Scientist: The target is a death-on-curing family protein from Methanomicrobiaceae: MVDLTVKMIIEVQIHIIMASKHQEDERTEGLVRDYGTLDYLVDEMNYINDSCTKAALMLHGIASRHPFYQGNKRTALAIAEIILMLEGGWYIAAEDEAIDLYVREVACYQHDLNEVKCWLQKNCQKM

The starting binder is a nanobody: QVQLQESGGGLVQPGGSLRLSCAASGTTLRFNLLGWYRQAPGKERELVASIFFDDSTKYAESVEGRFTISRDNVKNTLYLQMNSLKPEDTAMYYCRDMTLMSWGQGTQVTVSS

The two are predicted to dock like this:
Amino acid sequence: MVDLTVKMIIEVQIHIIMASKHQEDERTEGLVRDYGTLDYLVDEMNYINDSCTKAALMLHGIASRHPFYQGNKRTALAIAEIILMLEGGWYIAAEDEAIDLYVREVACYQHDLNEVKCWLQKNCQKM
Amino acid sequence: QVQLQESGGGLVQPGGSLRLSCAASGTTLRFNLLGWYRQAPGKERELVASIFFDDSTKYAESVEGRFTISRDNVKNTLYLQMNSLKPEDTAMYYCRDMTLMSWGQGTQVTVSS
Repeated sequence: MVDLTVKMIIEVQIHIIMASKHQEDERTEGLVRDYGTLDYLVDEMNYINDSCTKAALMLHGIASRHPFYQGNKRTALAIAEIILMLEGGWYIAAEDEAIDLYVREVACYQHDLNEVKCWLQKNCQKM
Repeated sequence: QVQLQESGGGLVQPGGSLRLSCAASGTTLRFNLLGWYRQAPGKERELVASIFFDDSTKYAESVEGRFTISRDNVKNTLYLQMNSLKPEDTAMYYCRDMTLMSWGQGTQVTVSS
């Protein structure tokens, strides 16, 4: 089981932003707009045993609730992939463009949590 | 700009060994989920080894016990040590920063007698 913490999520966001060349990302590393959302998502994982459901919770929750000023989509995807890999050796096998499109749709409230879970089930492969 | 540069591929006989390297620039590898993928002719790209920033590793069943992923945070380089190579390991090998969704250009490994 991955022991995911709010600190770990923020560290992943910091790394993503520091590697970015996008102008809108400048000086946003580590800037959390809504700590309450991060606390909520991490707490909710304590009631979930299924790794796919955990990954879907994080992907959907971070991408759609926007706890950061920048990097919400990229951080949501990264955290979901970390959970999938470490808890079962699963990885998202879809093309990068399809992943980017899907995560943008999630960020715009086009998919609910169950739809995200189903999408992950369809698009992940075991190592 | 993030760039990943693979090297170390080549032609090797069955049972031989190769060490692949992936040098990173524009990012540090210390905090990332990293992986080596391969794609054989006519097949889909597959993840064969991954390493997380706590140094935990995962391997595809087809390579476990033969391949070893590692990294050197000082040199900012990811490695894949490939031992006991088989013809079925013939593929283009790509390093990927899975956290940043960045790919290297690939390096060819050919295992043939």

How does it sit on the target?

Colleague: Binder Leu33, Ser50 and Phe52 cover a hydrophobic helical patch formed by target Ile82, Met85 and Leu86, with binder Lys58 at its edge. Binder Phe31, Thr99 and Leu100 meet target His15, Ile16 and Ala19. Framework Tyr37 and Leu47 lie against target Tyr91, and binder Arg96 forms a salt bridge with target Asp96.

Numbering runs sequentially along each chain, not by an antibody scheme. All structures and binding effects here are computed, and none has been measured.

Scientist: Call the best design so far the reference, and build each mutant on it. What should K58L+Y59F do to target engagement?

Colleague: Probably weaken it greatly. Binder Lys58 lies against target Met85, Leu86 and Met127, while Tyr59 only grazes that last residue. The mutant has no reliable modelled pose, so its contacts can't explain the loss.

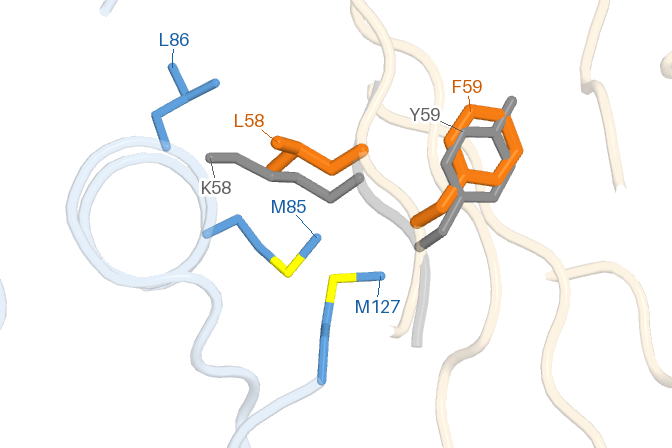
K58L+Y59F near target Met85, Leu86 and Met127, with old side chains gray, new ones orange and target residues blue. Dashes in these pictures mark polar contacts in a single prediction; some don't hold up in repeat predictions, and the text doesn't count them.

Scientist: Is L33Y+K58E a stronger binder?

Colleague: No, it's predicted to be far weaker, and can't be placed confidently. Tyrosine adds bulk where binder Leu33 meets target Ile82 and Met85, and glutamate reverses the charge at 58. Either could be responsible.

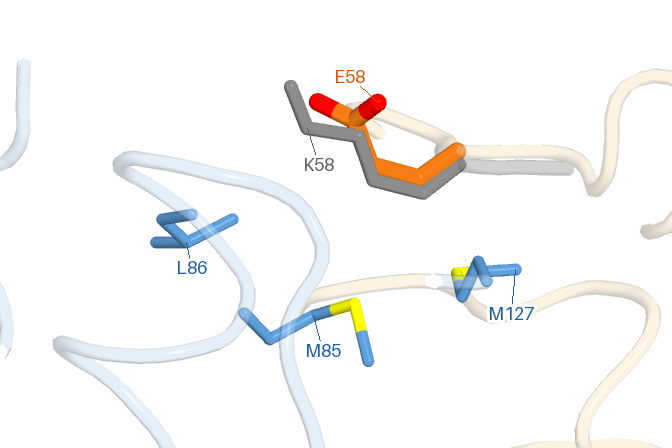
K58E beside target Met85, Leu86 and Met127.

Scientist: Does L100N bind less well than the reference?

Colleague: Yes, less well in the prediction. Binder Leu100 rests on target Ile16 and Ala19, whereas asparagine only brushes Ala19, and binder Lys58 also loses target Met85. A polar amide probably suits this nonpolar surface poorly.

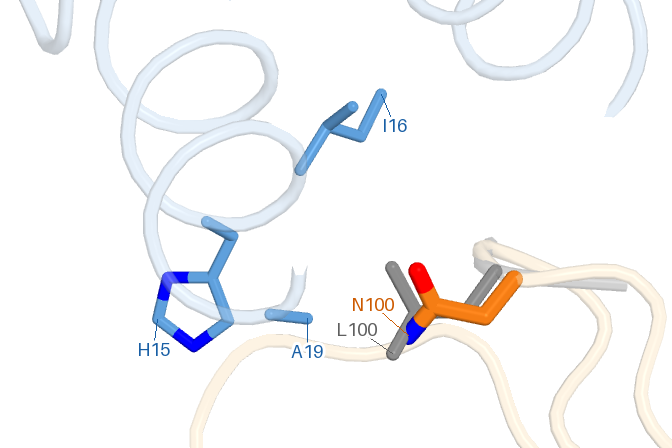
L100N beside target His15, Ile16 and Ala19.

Scientist: Is the binder worse after S50Q+Y59T?

Colleague: Yes, it's expected to bind far worse. Binder Ser50 sits against target Met85, where glutamine may not fit, and binder Tyr59 skims target Met127. With no dependable pose, crowding remains a guess.

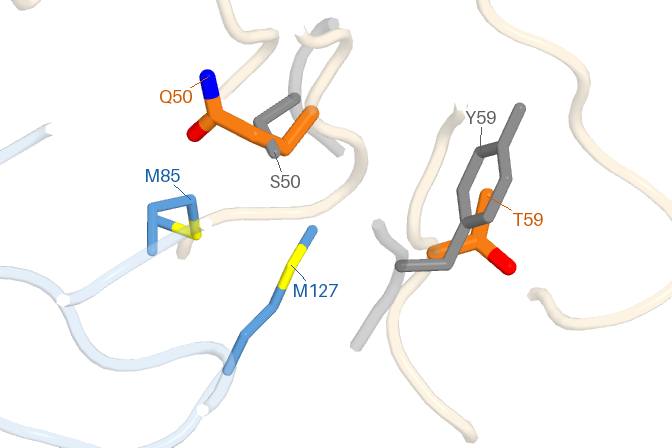
S50Q+Y59T with target Met85 and Met127.

Scientist: Predict the consequence of G26V+R96Y.

Colleague: Probably much weaker engagement, with no convincing placement. Binder Gly26 hardly reaches target Ala19, but tyrosine cannot replace Arg96's salt bridge to target Asp96. That is a plausible cause, though the mutations aren't separated.

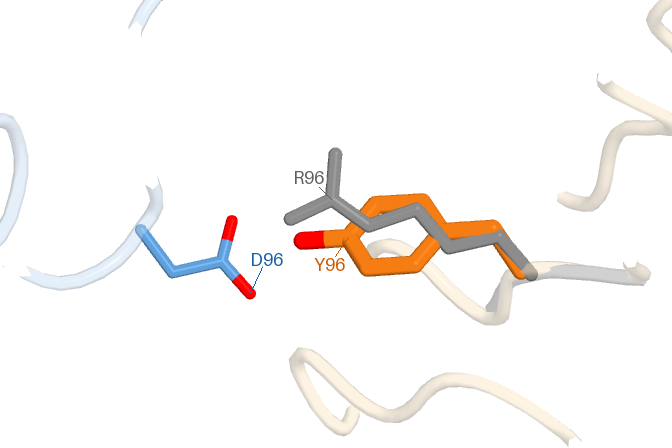
R96Y near target Asp96, with the mutant laid onto the reference pose.

Scientist: Is S50N+F53M+R96Q a stronger binder?

Colleague: No, it's computed to be far weaker. The mutations alter the binder's contacts with target Met85 and Met8 and remove the charge facing target Asp96. The resulting pose is too uncertain to apportion blame.

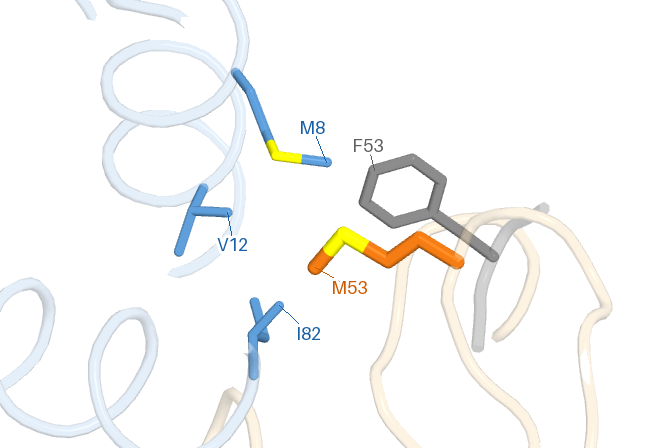
F53M overlaid on the reference pose, near target Met8, Val12 and Ile82.

Scientist: Does G26N+T28S+L33F bind less well?

Colleague: Yes, much less well, by prediction. Binder Phe33 still meets target Ile82 and Met85, and binder positions 26 and 28 stay marginal. Elsewhere, binder Met101 loses target Asp96. The larger ring may shift the fit, but these contacts hardly explain so large a drop.

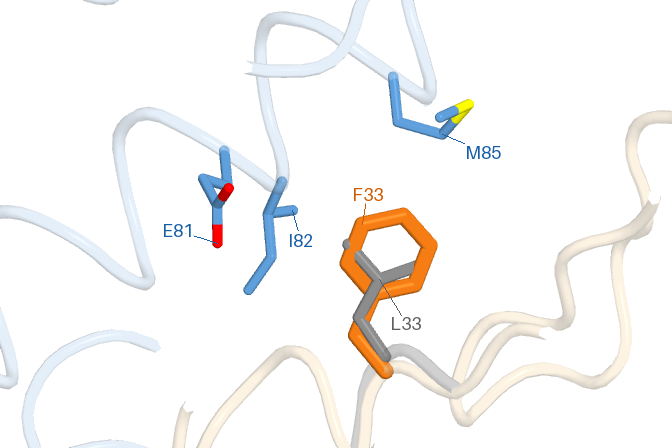
L33F against target Glu81, Ile82 and Met85.

Scientist: Is the binder worse after L33M+L100W+M101R?

Colleague: Yes, modelled binding is far worse, and no clear pose emerges. Three hydrophobic binder contacts change together: Leu33 on target Ile82 and Met85, Leu100 on target Ile16 and Ala19, and Met101 on target Leu77, Asp96 and Ile99. No single mutation can be blamed.

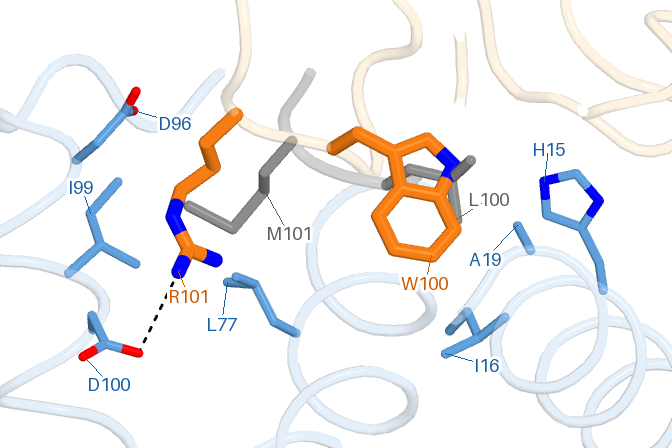
L100W+M101R among target Ile16, Ala19, Leu77, Asp96 and Ile99.

Scientist: What should K58M alone do to engagement?

Colleague: Probably weaken it. Methionine keeps target Met85 and Met127 and trades Leu86 for Gly89. Since packing largely survives, lysine's charged, hydrogen-bonding tip may be what matters. The end of a helix, as here, exposes carbonyls that tend to favor such groups.

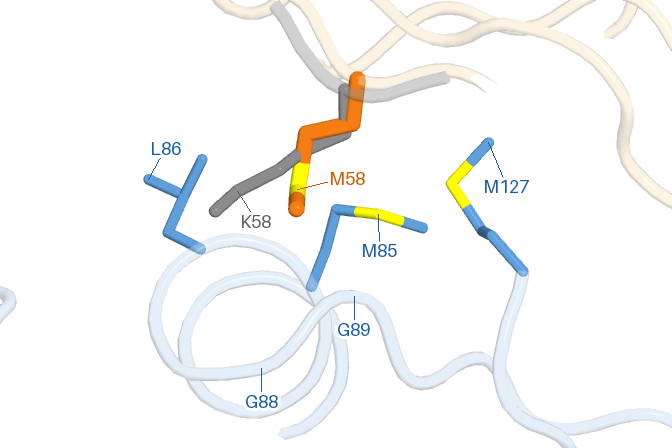
K58M beside target Met85, Leu86, Gly89 and Met127.

Scientist: Is F52W+R96K+T99S a stronger binder?

Colleague: No, it's predicted to be far weaker, without a trustworthy pose. Tryptophan enlarges the ring facing target Met8, Ile82 and Leu86, lysine shortens the partner of target Asp96, and serine removes a methyl beside target Ile16. Even conservative mutations can be costly together.

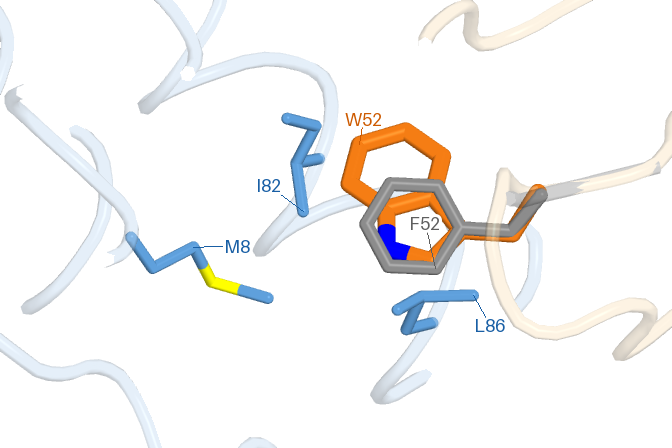
F52W laid onto the reference pose, near target Met8, Ile82 and Leu86.

Scientist: Does F53Q+M101I bind less well than the reference?

Colleague: Yes, it's expected to. Binder Gln53 only grazes target Met8, and Ile101 gives up target Leu77 and Ile99 while scarcely reaching Asp96. Other contacts rearrange, including a new hydrogen bond from binder Asp97 to target His15, but apparently don't compensate.

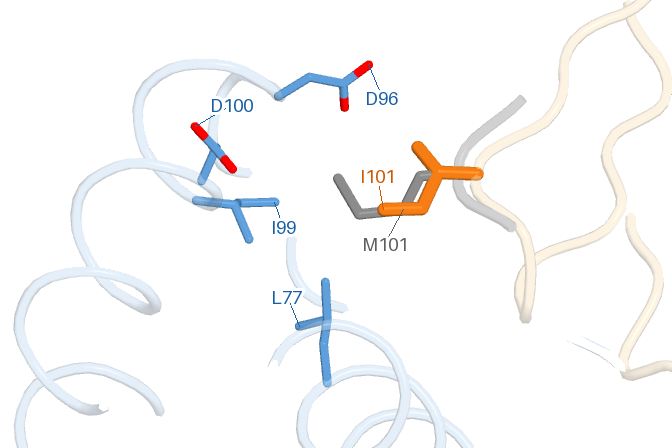
M101I near target Leu77, Asp96 and Ile99.

Scientist: Is the binder worse after T99V?

Colleague: No, it's predicted to bind better. Valine replaces threonine's hydroxyl with a methyl, keeping target Ile16 and adding Ala78, while binder Leu100 gains target His15. This spot seems to prefer a fully nonpolar side chain of similar size. The mutant becomes the reference.

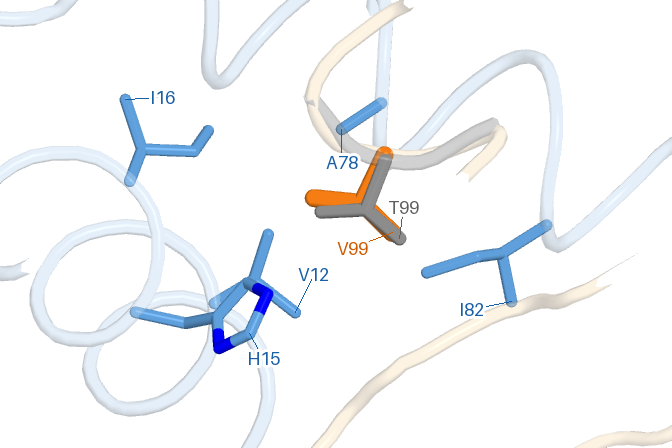
T99V among target His15, Ile16, Ala78 and Ile82.

Scientist: Predict the consequence of adding F31I+L33F+L100I.

Colleague: Probably much weaker engagement. Binder residue 31 moves from target Glu11 to His15, Phe33 adds target Glu81, and Ile100 loses target His15. Binder Ser50, Val99 and Met101 lose target Met85, Ala78 and Ile99, respectively, suggesting a disturbed fit across the interface.

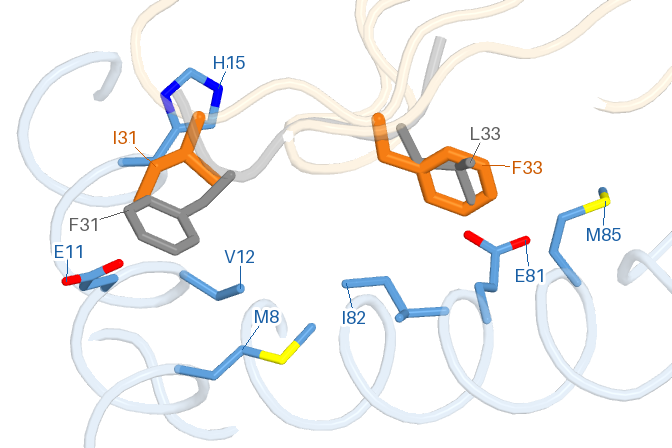
F31I+L33F with target Glu11, His15, Glu81, Ile82 and Met85.

Scientist: Is L33Q a stronger binder?

Colleague: No, it's computed to be far weaker. Glutamine keeps target Ile82 but loses Met85, and here position 33 is isolated. The patch probably wants a nonpolar partner, and perhaps leucine's particular shape, since the combinations containing phenylalanine, tyrosine or methionine also fare badly.

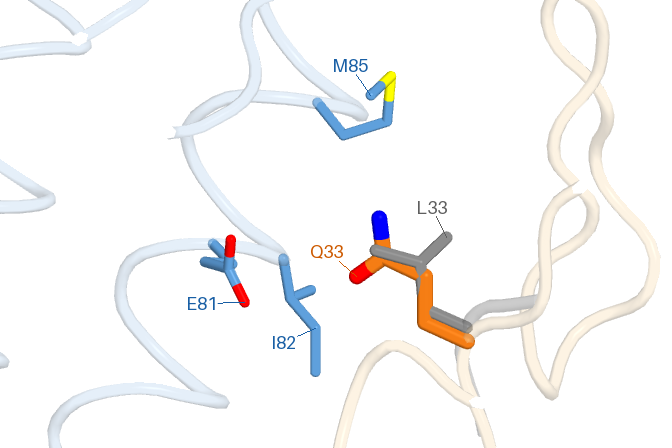
L33Q against target Glu81, Ile82 and Met85.

Scientist: Does F31L+N32Q+F52M bind less well?

Colleague: No, about as well in the prediction. Binder residue 31 swaps target Glu11 for His15, while residue 32 leaves His15 for target Val12 and Ile82. Binder Met52 keeps target Ile82 and Leu86 but loses target Val2. The exchanges may balance out, and the reference stays.

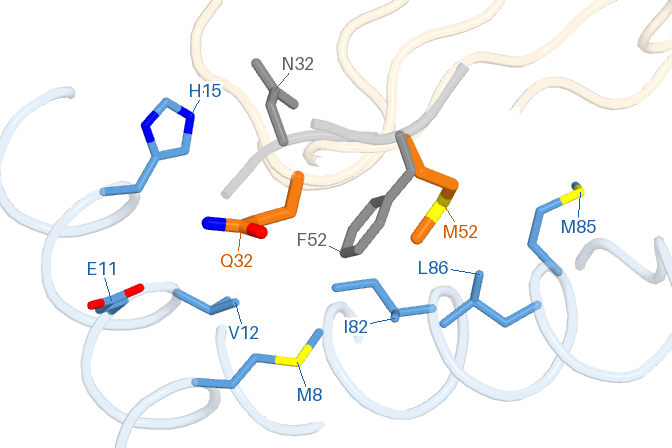
N32Q+F52M near target Val12, His15, Ile82 and Leu86.

Scientist: Is the binder worse after T28D+F52W+Y59F?

Colleague: Yes, modelled binding is worse. Binder Trp52 retains target Ile82 and Leu86 but loses target Val2, while binder positions 28 and 59 remain peripheral. The previous mutant loses that same contact, so the cause is unclear.

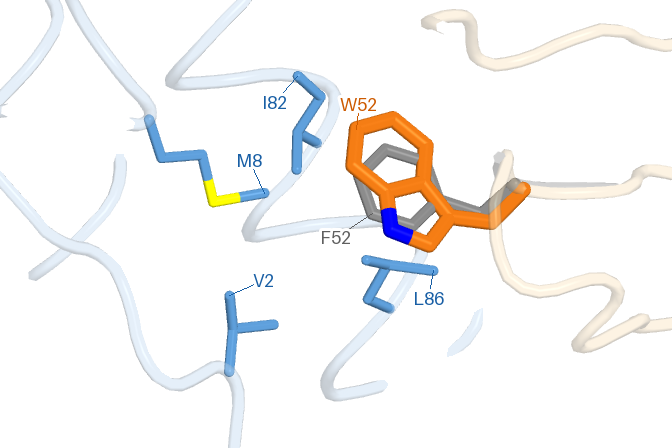
F52W among target Val2, Met8, Ile82 and Leu86.

Scientist: What should D97P do to engagement?

Colleague: Probably weaken it greatly, leaving no credible pose. Binder Asp97 only brushes target His15, so its role may be structural. Proline restricts the backbone and removes its amide hydrogen, which could distort CDR3.

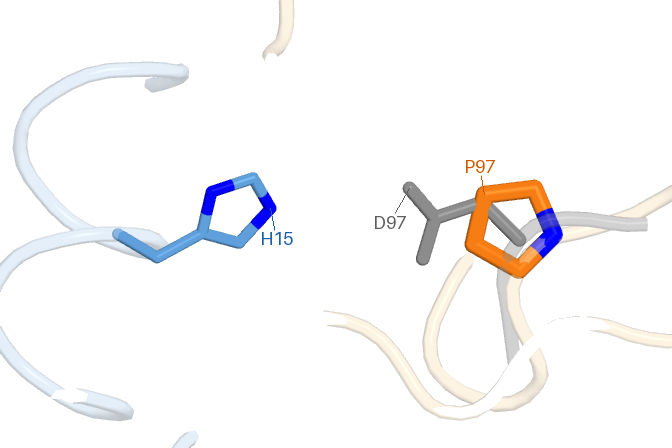
D97P near target His15.

Scientist: Is N32F+K58R a stronger binder?

Colleague: Yes, it's predicted to be stronger. Binder Asn32 meets only target His15, whereas phenylalanine also covers Glu11 and Val12. Binder Arg58 goes beyond lysine's packing, hydrogen-bonding to the backbone of target Met85 and Leu86 and reaching Gly88 and Gly89. Binder Asp97 also gains a hydrogen bond to target His15. Either mutation could supply the gain, and both join T99V in the reference.

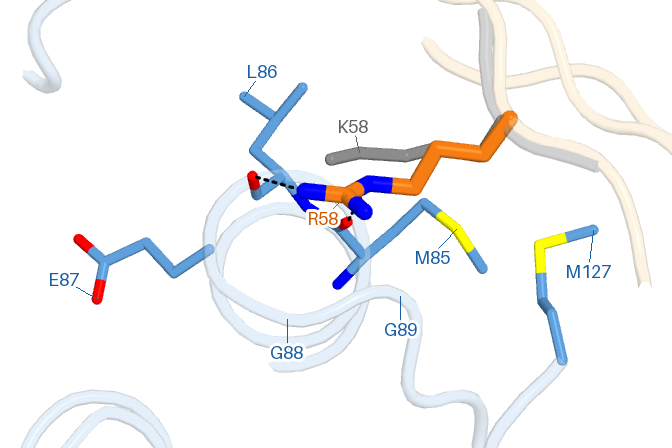
K58R beside target Met85, Leu86, Gly88, Gly89 and Met127.

Scientist: Is the binder worse than that reference after L29S+F52L+M101R?

Colleague: No, it's expected to bind better. Binder Ser29 hydrogen-bonds to target His15, where leucine has no steady contact. Binder Leu52 keeps target Leu86 and trades Ile82 for Met85. Binder Arg101 retains target Leu77 and adds a salt bridge to Glu81, suiting its long stem and charged tip. Binder Tyr37 loses target Tyr91, and Trp103 its hydrogen bond to target Asp96, but the gains apparently outweigh this. All three carry forward, their separate contributions unknown.

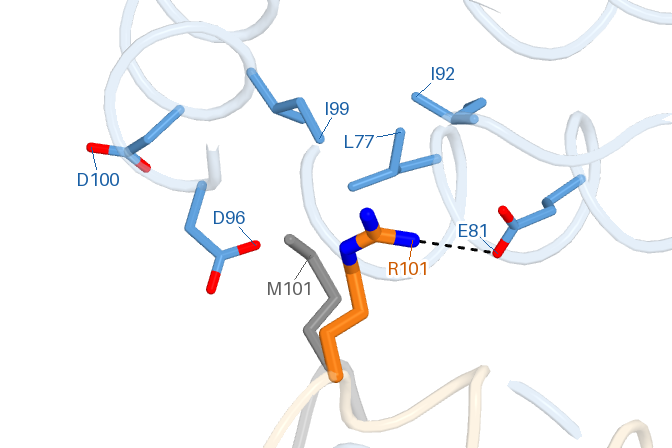
M101R near target Leu77, Glu81, Asp96 and Ile99.

Scientist: Which design is best overall?

Colleague: The one carrying L29S+N32F+F52L+K58R+T99V+M101R, predicted to bind far better than the start, with a confidently modelled interface: QVQLQESGGGLVQPGGSLRLSCAASGTTSRFFLLGWYRQAPGKERELVASILFDDSTRYAESVEGRFTISRDNVKNTLYLQMNSLKPEDTAMYYCRDMVLRSWGQGTQVTVSS

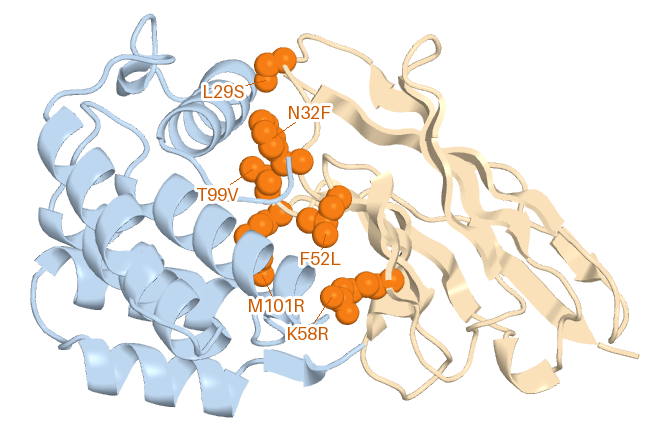
The final complex, with the target pale blue, the binder pale orange and side chains that differ from the start as orange spheres.

Scientist: What does this target want from a binder?

Colleague: The predictions favor a closely fitted nonpolar center: binder Leu33 on target Ile82 and Met85, Val99 on target Ile16 and Ala78, and Leu100 on target Ile16 and Ala19. Single mutations support each choice.

Around it, they favor binder arginines with specific partners: Arg58 at the backbone of target Met85 and Leu86, Arg96 at target Asp96, and Arg101 at target Glu81. Target His15 takes aromatic packing from binder Phe31 and Phe32 and hydrogen bonds from binder Ser29 and Asp97, while binder Leu52 covers target Met85 and Leu86. Most of these assignments rest on combined mutations, so they are less certain.

In the binder, the predictions argue against polar side chains at 33, 99 and 100, methionine at 58, and proline at 97. More tentatively, they discourage aromatic rings at 33, tryptophan at 52 and replacing Arg96, all seen only in combinations predicted to bind worse.